Biochemist: The target is an HTH cro/C1-type domain-containing protein from Bacillales: MKQEFHTQLRLLREERNMSLEDLSLKTRVGAGKLEQYEAGTEVPSVQTILKLSNALEVPASNLLDGLQVSS

The starting antibody Fv, numbered sequentially along each chain, is: VH: QVQLQQSGPRLVRPSQTLSLTCAISGDSVSGSVILLSWIRQSPSRGLEWLGRTLLIDPPINKYAVSVESRITVNPDTSRNQFTLQLNSVTPEDTALYYCAREEVPLDPTGTRFYWGQGTLVTVSS VL: QSALTQPASVSGSPGQSITISCTGTSSDVGGSYEFHWYQQHPDKAPKVLLYEDSYRASGVSSRFSGSKSGNTASLTISGLQAEDQADYHCQSTSIIEADVFGGGTKLTVL

Structure prediction before any mutation:
């Protein structure tokens, strides 16, 4: 089942037992921005999505596919 | 280094379909996310973004509202090219058309941009 | 139809610094959007100078710098040179939204 980007990001992070601060440190993306991405109020750039996929150890397509699921 | 070479007709009659091809050659960096775009330029409207394909599987397309009912951007990775189709053209579609490719690696300073040479398309009876 | 406003022209003398602004509405320049800047000499395709607000494209001089504050992106050219005389375009971009170009700015070096 495909998930929306913001939901998929949160699930992947939580599955790895990472706090927003943990992911922030790994990606050098501000924790406040990460919170906005997971709430669905902001969409990150391609570059930021690559940083996220690398830190979460998933292919970038796992996150990018969620951009097609909802409007 | 990647190079983009455009091909297609330079004169198209009103109501017909404008079709342009952008051929991609050279070595690209593996592991990058690829964006493919079409842009046009005219004296009256300046630069106008027409559409983009985020080249994942399946691709994600986004089109400018002004043309979204008439436009299709198609990647053809087996032939290392991508195409623009714009249906039902009018003289207002006369412009210099560019294809563009963006390669986005993990390191943001490694992002590469490539533009085709441009194709001047005239829509006239 | 452009939602991004640039001054139509700016001018400067060699050695000076100039700044070109690119202003949109909050929906066009908000947190989901990033800005690219292009230089275009006559009869040539646009060349990317800056992307994601402030990264310089490969081979672009450090005299070109960019920033974003609120709804305004800025391109600054320091140490102005004759070859900087060109048209400059800003573009807002996003993964999920349509991109938009500004109307362009003609830079004259006097």
């Amino acid at each position: 089942m495909k998930q929306e980007f913001h939901t998929q990001l949160r699930l992947l992070r939580e599955e790895r037992n990472m706090s927003l601060e943990d992911l922030s440190l790994k990606t050098r993306v501000g924790a406040g921005k990460l919170e906005q991405y997971e709430a669905g109020t902001e969409v990150p750039s391609v570059q930021t999505i690559l940083k996220l996929s690398n830190a979460l150890e998933v292919p970038a397509s796992n996150l990018l596919d969620g951009l097609q699921v909802s409007s | 280094q990647v190079q983009l070479q455009q091909s297609g007709p330079r004169l198209v009659r009103p109501s017909q379909t404008l079709s342009l091809t952008c051929a991609i050659s050279g070595d690209s960096v593996s592991g990058s996310v690829i964006l493919l775009s079409w842009i046009r330029q005219s004296p009256s409207r300046g630069l106008e973004w027409l559409g983009r394909t985020l080249l994942i599987d399946p691709p994600i397309n986004k089109y400018a509202v002004s043309v979204e009912s008439r436009i299709t951007v198609n990647p053809d990775t087996s032939r290392n090219q991508f195409t623009l189709q714009l249906n039902s053209v009018t003289p207002e579609d006369t412009a210099l058309y560019y294809c563009a490719r963006e390669e986005v690696p993990l390191d943001p300073t490694g992002t590469r941009f490539y533009w085709g040479q441009g194709t001047l398309v005239t829509v006239s009876s | 139809q452009s939602a991004l406003t640039q001054p139509a022209s700016v001018s400067g003398s060699p050695g000076q610094s100039i700044t070109i602004s690119c202003t949109g509405t909050s929906s066009d320049v908000g947190g989901s959007y990033e800005f690219h800047w292009y230089q275009q000499h006559p009869d040539k395709a646009p060349k990317v100078l800056l992307y994601e607000d402030s990264y310089r494209a490969s081979g672009v001089s450090s005299r070109f710098s960019g920033s974003k504050s609120g709804n305004t992106a800025s391109l600054t050219i320091s140490g102005l040179q004759a070859e900087d005389q060109a048209d400059y375009h800003c573009q807002s971009t996003s993964i999920i939204e349509a991109d938009v170009f500004g109307g362009g700015t003609k830079l004259t070096v006097l």

Structural biologist: All the structures and binding effects here are predictions, not measurements.

Biochemist: Is predicted binding lower or higher after VH V33L/L106F?

Structural biologist: Lower, so the starting design stays. VH Val33 in CDR-H1 rests against target Val46, Leu50 and Leu64, and VH Leu106 in CDR-H3 against target Leu50, Lys51 and Asn54. Both replacements are hydrophobic but bigger and may crowd these patches, though the variant cannot be placed reliably.

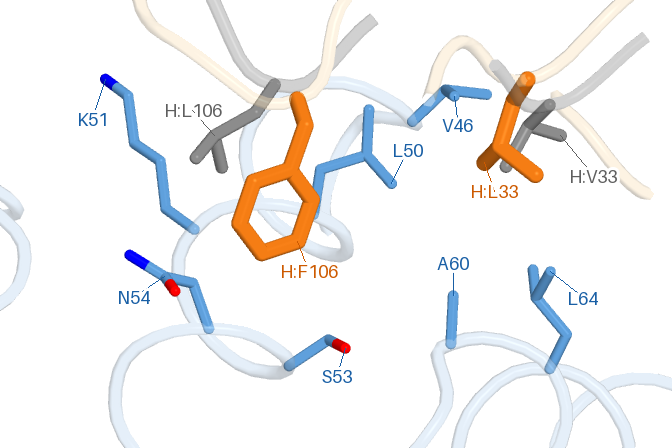
VH V33L/L106F near target Val46, Leu50 and Asn54, with old side chains gray, new ones orange and target residues blue. Here and below, any dashes link polar atoms that lie close in one sampled model; some don't hold up in repeat predictions, and the text doesn't count them.

Biochemist: Is VH E102R/L106R an upgrade over the start?

Structural biologist: Yes, a large predicted upgrade, and both changes carry forward. VH Arg106 hydrogen-bonds to target Ser53 and Asn54. VH Arg102 grazes target Val46, whereas glutamate had no steady contact, and CDR-H2 gains contacts with target Gln68. Either change could be responsible.

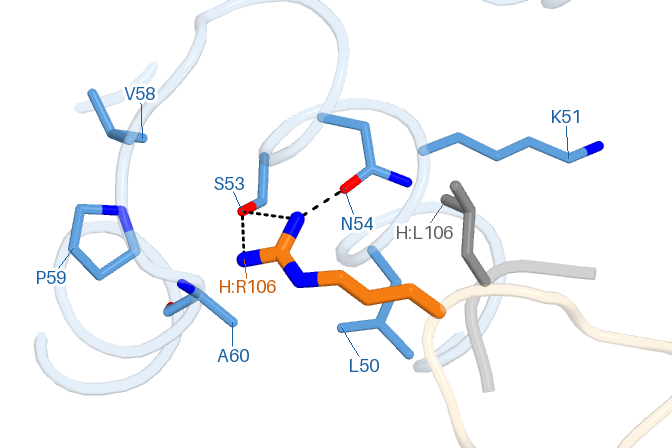
VH L106R near target Leu50, Ser53 and Asn54.

Biochemist: What happens to binding with VH R106P and VL Y55K/I95S?

Structural biologist: It is predicted to fall sharply, with no dependable pose. Proline cannot make VH Arg106's hydrogen bonds, and serine removes the hydrophobic bulk that VL Ile95 in CDR-L3 sets against target Val46 and Leu67. Either loss may matter more than that of VL Tyr55, which only brushes target Lys51.

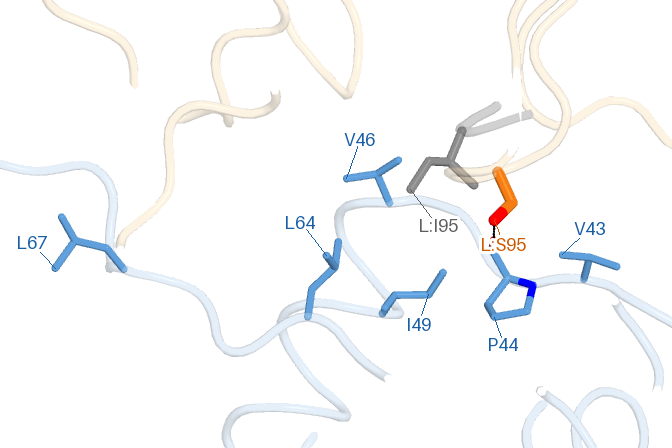
VL I95S near target Val46 and Leu67.

Biochemist: Does VH V33K/L35S with VL G31T improve or worsen binding?

Structural biologist: It worsens predicted binding greatly. The new contacts are uncertain, but VH Lys33 would bring a charge into valine's hydrophobic patch. VH Leu35 and VL Gly31 only skim target Val46 and Glu42, respectively.

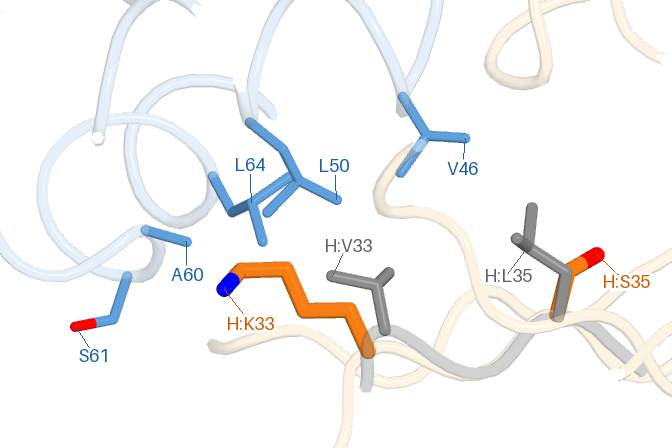
VH V33K/L35S laid onto the earlier design's pose, near target Val46, Leu50 and Leu64.

Biochemist: Is binding lower or higher after VL G31L/S32G/Y55A?

Structural biologist: Much lower, in the prediction. VL Gly31 and Ser32 lie lightly against target Glu42, and VL Tyr55 against target Lys51. Such faint contacts don't explain the drop. Moving the glycine might reshape CDR-L1, but there is no trustworthy pose to check.

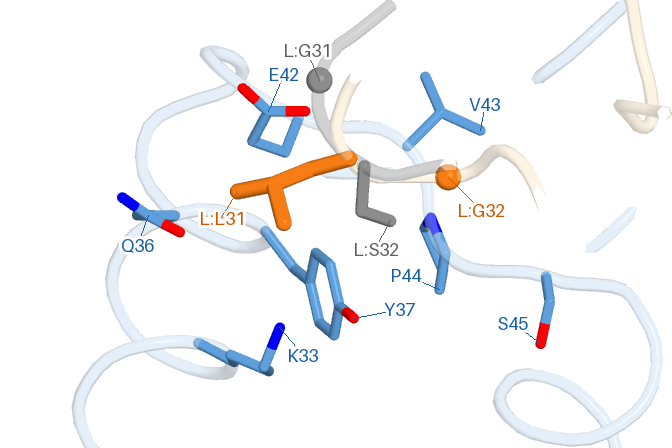
VL G31L/S32G near target Lys33, Glu42 and Val43.

Biochemist: Is VH V33F with VL G30K/S32R an upgrade over the best design so far?

Structural biologist: No, it's a large predicted downgrade, with uncertain geometry. Phenylalanine may overfill VH Val33's space. The VL Gly30 backbone hydrogen-bonds to that of target Val43, and two long, positive side chains could disturb this part of CDR-L1, especially with target Lys33 nearby.

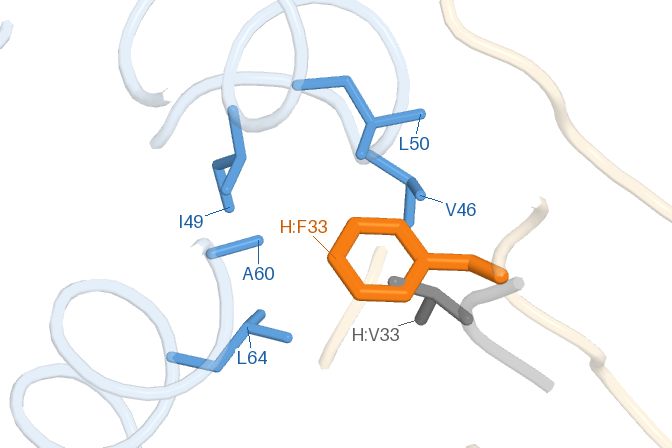
VH V33F near target Val46, Leu50 and Leu64.

Biochemist: What happens with VH L35Y and VL Y55T?

Structural biologist: Expected binding drops steeply. The original residues make only glancing contact, with target Val46 and Lys51 respectively, and no clear pose emerges. VH Tyr35 might bury its hydroxyl without a partner, but the contacts leave the cause open.

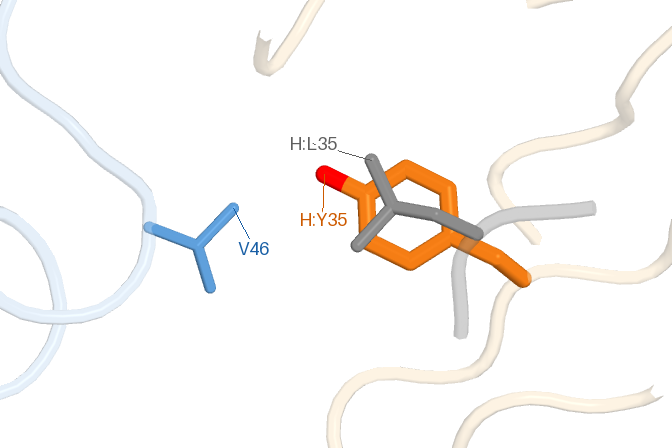
VH L35Y near target Val46.

Biochemist: Can you tell me whether VH V33Y/L35W with VL G30L improves or worsens binding?

Structural biologist: It worsens modelled binding considerably. Two large aromatics may compete for room around target Val46, while leucine could strain the backbone where VL Gly30 meets target Val43. That is inference, since the variant's placement is unreliable.

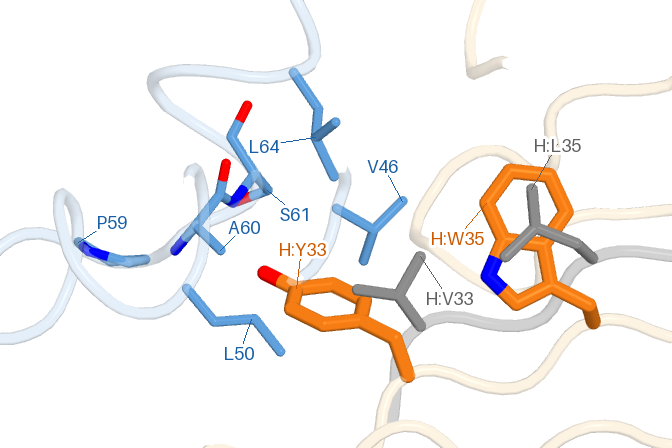
VH V33Y/L35W near target Val46, Leu50 and Leu64.

Biochemist: Is predicted binding lower or higher after VH I60E/R106V with VL Y55K?

Structural biologist: Far lower, and the pose is unresolved. VH Ile60 in CDR-H2 lies against target Leu67 and Gln68, where a carboxylate may be costly to bury. Valine also lacks the groups VH Arg106 uses to bond with target Ser53 and Asn54.

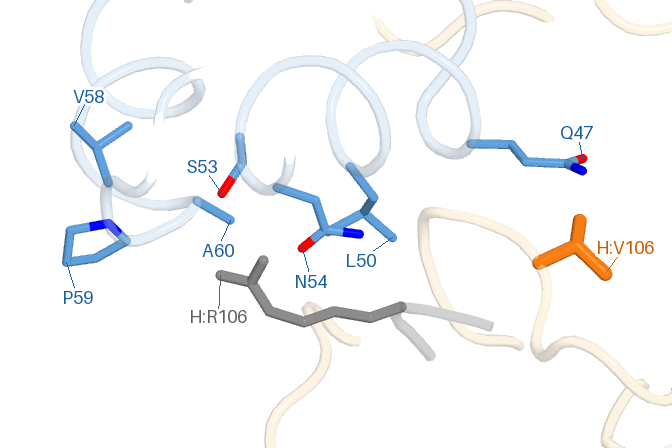
VH R106V laid onto the earlier design's pose, near target Ser53 and Asn54.

Biochemist: Is VH I60E/R106Y with VL G30A an upgrade?

Structural biologist: No, a large computed downgrade, again without a credible pose. The same charge replaces VH Ile60, tyrosine may not reproduce arginine's hydrogen bonds, and alanine restricts the VL backbone facing target Val43. Their effects can't be separated.

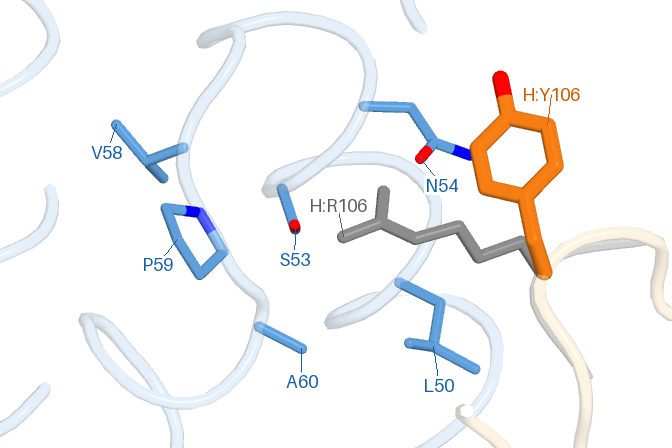
VH R106Y laid onto the earlier design's pose, near target Leu50, Ser53 and Asn54.

Biochemist: What happens with VH L35F/I56K and VL G31S?

Structural biologist: Predicted binding goes up, making this the best design so far. VH Phe35 packs against target Val46, which leucine hardly reached. VH Lys56 in CDR-H2 keeps contact with target Leu64 and adds a salt bridge to Asp65 and a hydrogen bond to Gln68. Its hydrocarbon stem and charged tip seem suited to neighboring hydrophobic and acidic residues.

VL Ser31 makes only light contact, but VL Ser32 gains hydrogen bonds to target Glu42 and Val43, while VH Pro58 loses its backbone bond to target Gln68. No single change can take the credit.

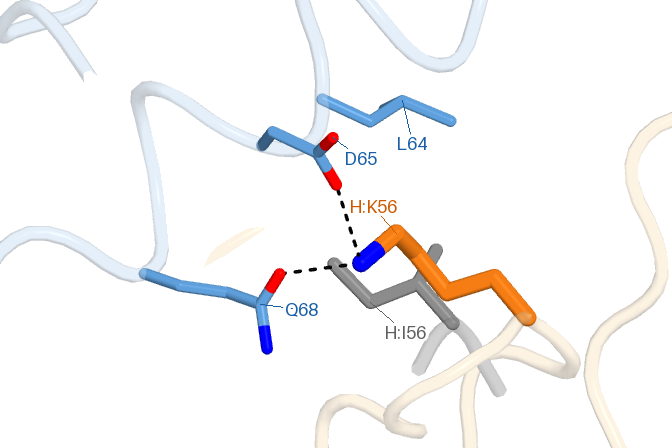
VH I56K near target Leu64, Asp65 and Gln68.

Biochemist: Does VH V33K/F35M with VL I95K improve or worsen binding?

Structural biologist: It worsens predicted binding severely. All three original residues press against target Val46. With no firm pose, the likeliest reading is that two lysines fit poorly in this hydrophobic cluster, which also loses its aromatic ring.

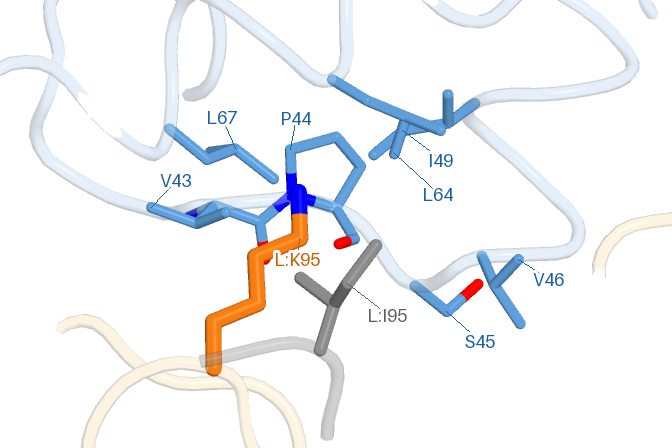
VL I95K laid onto the earlier design's pose, near target Val46 and Leu67.

Biochemist: Is binding lower or higher after VH P58Y/I60L with VL G30M?

Structural biologist: Much lower, as modelled. VL Met30 keeps the backbone bond to target Val43 and adds packing against Thr41. However, both VH positions stop packing against target Gln68, VH Lys56 loses its bond to that residue, and VH Leu54 leaves target Leu64. A loosened CDR-H2 may outweigh the added contact.

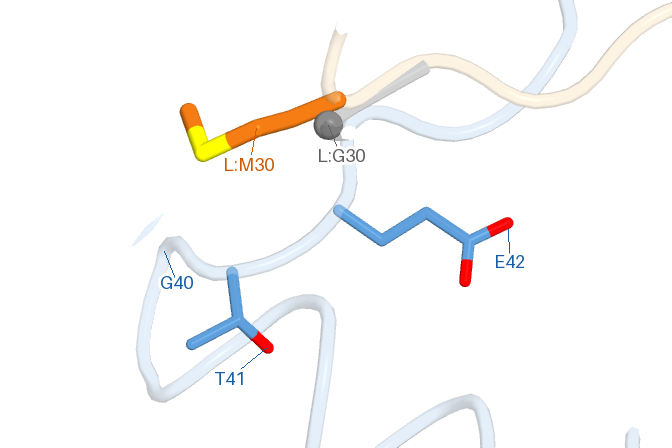
VL G30M near target Gly40, Thr41 and Glu42.

Biochemist: Is VH S32A/R106L with VL S32V an upgrade over the best design so far?

Structural biologist: Yes, a predicted upgrade, and all three carry forward. VL Val32 gives up serine's side-chain hydrogen bonds but fits against target Glu42, Pro44 and Ser45, keeping the backbone bond to Val43. VH Leu106 trades a bond to target Ser53 for packing along Leu50, Lys51 and Asn54. VH Ala32, like the serine, has no steady contact.

Elsewhere, VH Pro105 gains a backbone bond to target Gln47, while VH Lys56 and VL Glu52 each lose a hydrogen bond. Better packing may compensate. Leucine's return also suggests that VH E102R mattered in the second step, though nothing isolates it.

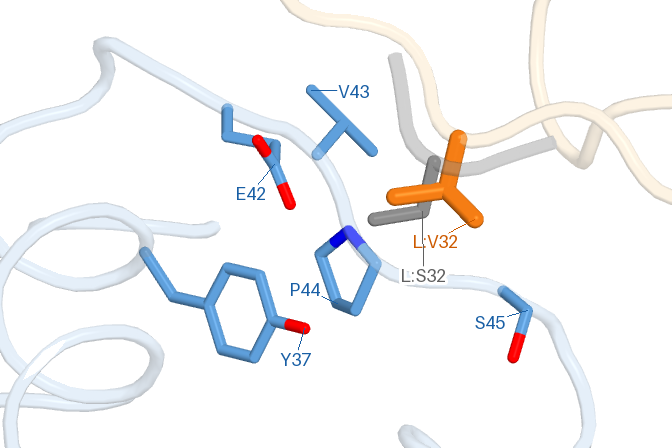
VL S32V near target Glu42, Val43, Pro44 and Ser45.

Biochemist: What happens with VH T111N and VL V32S/Y55K?

Structural biologist: Binding is expected to go down. VL Ser32 merely grazes target Val43, and VL Gly30 and Ile96 lose their hold on that residue. VH position 111 still just brushes target Gln47, and VL position 55 has no steady contact either way, so losing valine is the most plausible cause.

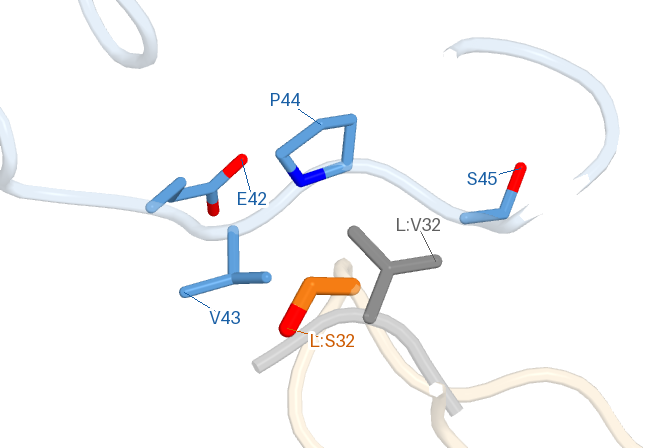
VL V32S near target Glu42, Val43, Pro44 and Ser45.

Biochemist: Does VH P108A with VL G30P/I96M improve or worsen binding?

Structural biologist: It worsens computed binding greatly. VL Pro30 retains the backbone bond to target Val43, and VL Met96 still covers target Val43 and Leu67. The visible losses are in CDR-H3: VH Ala108 lacks proline's contact with target Gln47, VH Pro105 loses its bond there, and VH Leu106 leaves target Lys51. VH Pro108 may brace the loop, although the VL changes could contribute.

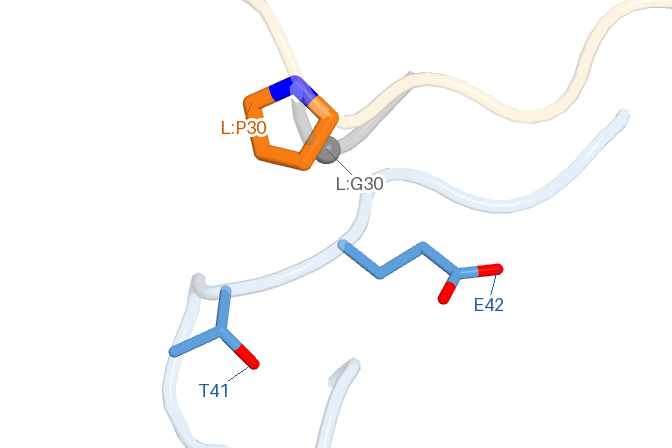
VL G30P near target Thr41 and Glu42.

Biochemist: Is predicted binding lower or higher after VL S31G/E34Q?

Structural biologist: Far lower. VL Glu34 sits against target Ser45, which glutamine only skims, and VL position 31 shifts its faint contact from target Val43 to Lys33. Both CDR-L1 backbone bonds to target Val43 disappear, as does VH Pro108's packing against target Gln47. Added flexibility or lost charge may unseat CDR-L1.

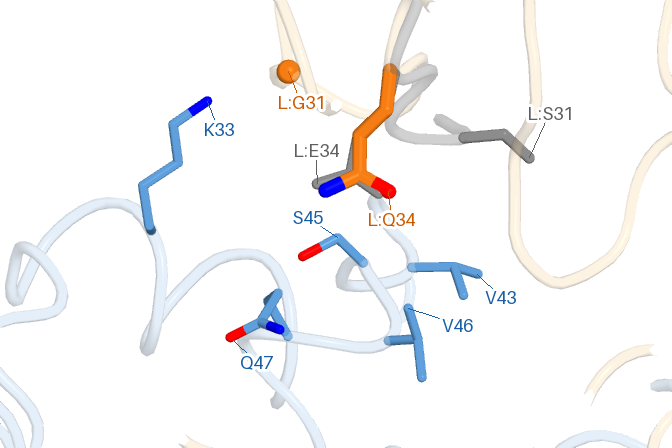
VL S31G/E34Q near target Lys33, Val43 and Ser45.

Biochemist: Which design is best overall?

Structural biologist: The one carrying VH S32A/L35F/I56K/E102R and VL G31S/S32V. It has a confidently modelled interface and is predicted to bind far better than the start: VH: QVQLQQSGPRLVRPSQTLSLTCAISGDSVSGAVIFLSWIRQSPSRGLEWLGRTLLKDPPINKYAVSVESRITVNPDTSRNQFTLQLNSVTPEDTALYYCARREVPLDPTGTRFYWGQGTLVTVSS VL: QSALTQPASVSGSPGQSITISCTGTSSDVGSVYEFHWYQQHPDKAPKVLLYEDSYRASGVSSRFSGSKSGNTASLTISGLQAEDQADYHCQSTSIIEADVFGGGTKLTVL

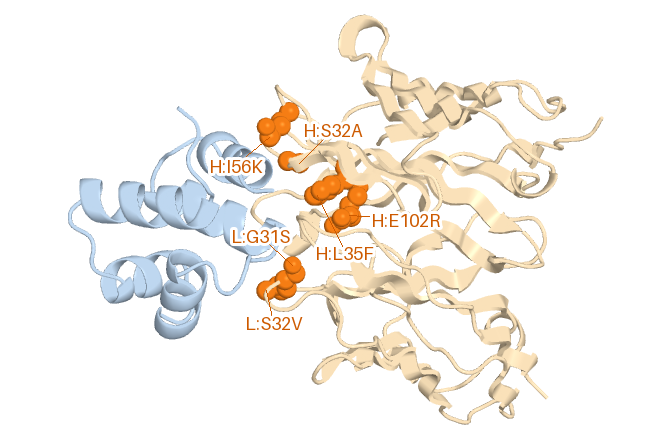
The final complex, with the target pale blue, the binder pale orange and side chains that differ from the start as orange spheres.

Biochemist: What does this target want from a binder?

Structural biologist: The predictions favor closely fitted hydrophobic side chains around target Val46, Leu50 and Leu67: compact VH Val33, aromatic VH Phe35, and aliphatic VH Val104, VH Leu106, VL Ile95 and VL Ile96. They also favor VH Lys56 spanning target Leu64 and Asp65, VH Ile60 against target Gln68, and VH Pro105 and Pro108 beside target Gln47. VH Arg102 accompanies the better designs despite little direct contact. In CDR-L1, VL Gly30 and Val32 pair with the target's Val43 backbone, while VL Glu34 meets target Ser45.

They argue against charge or extra bulk at VH position 33, polar residues at VL position 95, and replacing VL Gly30 or VH Ile60. Because every step combines changes, these preferences remain inferences about individual positions.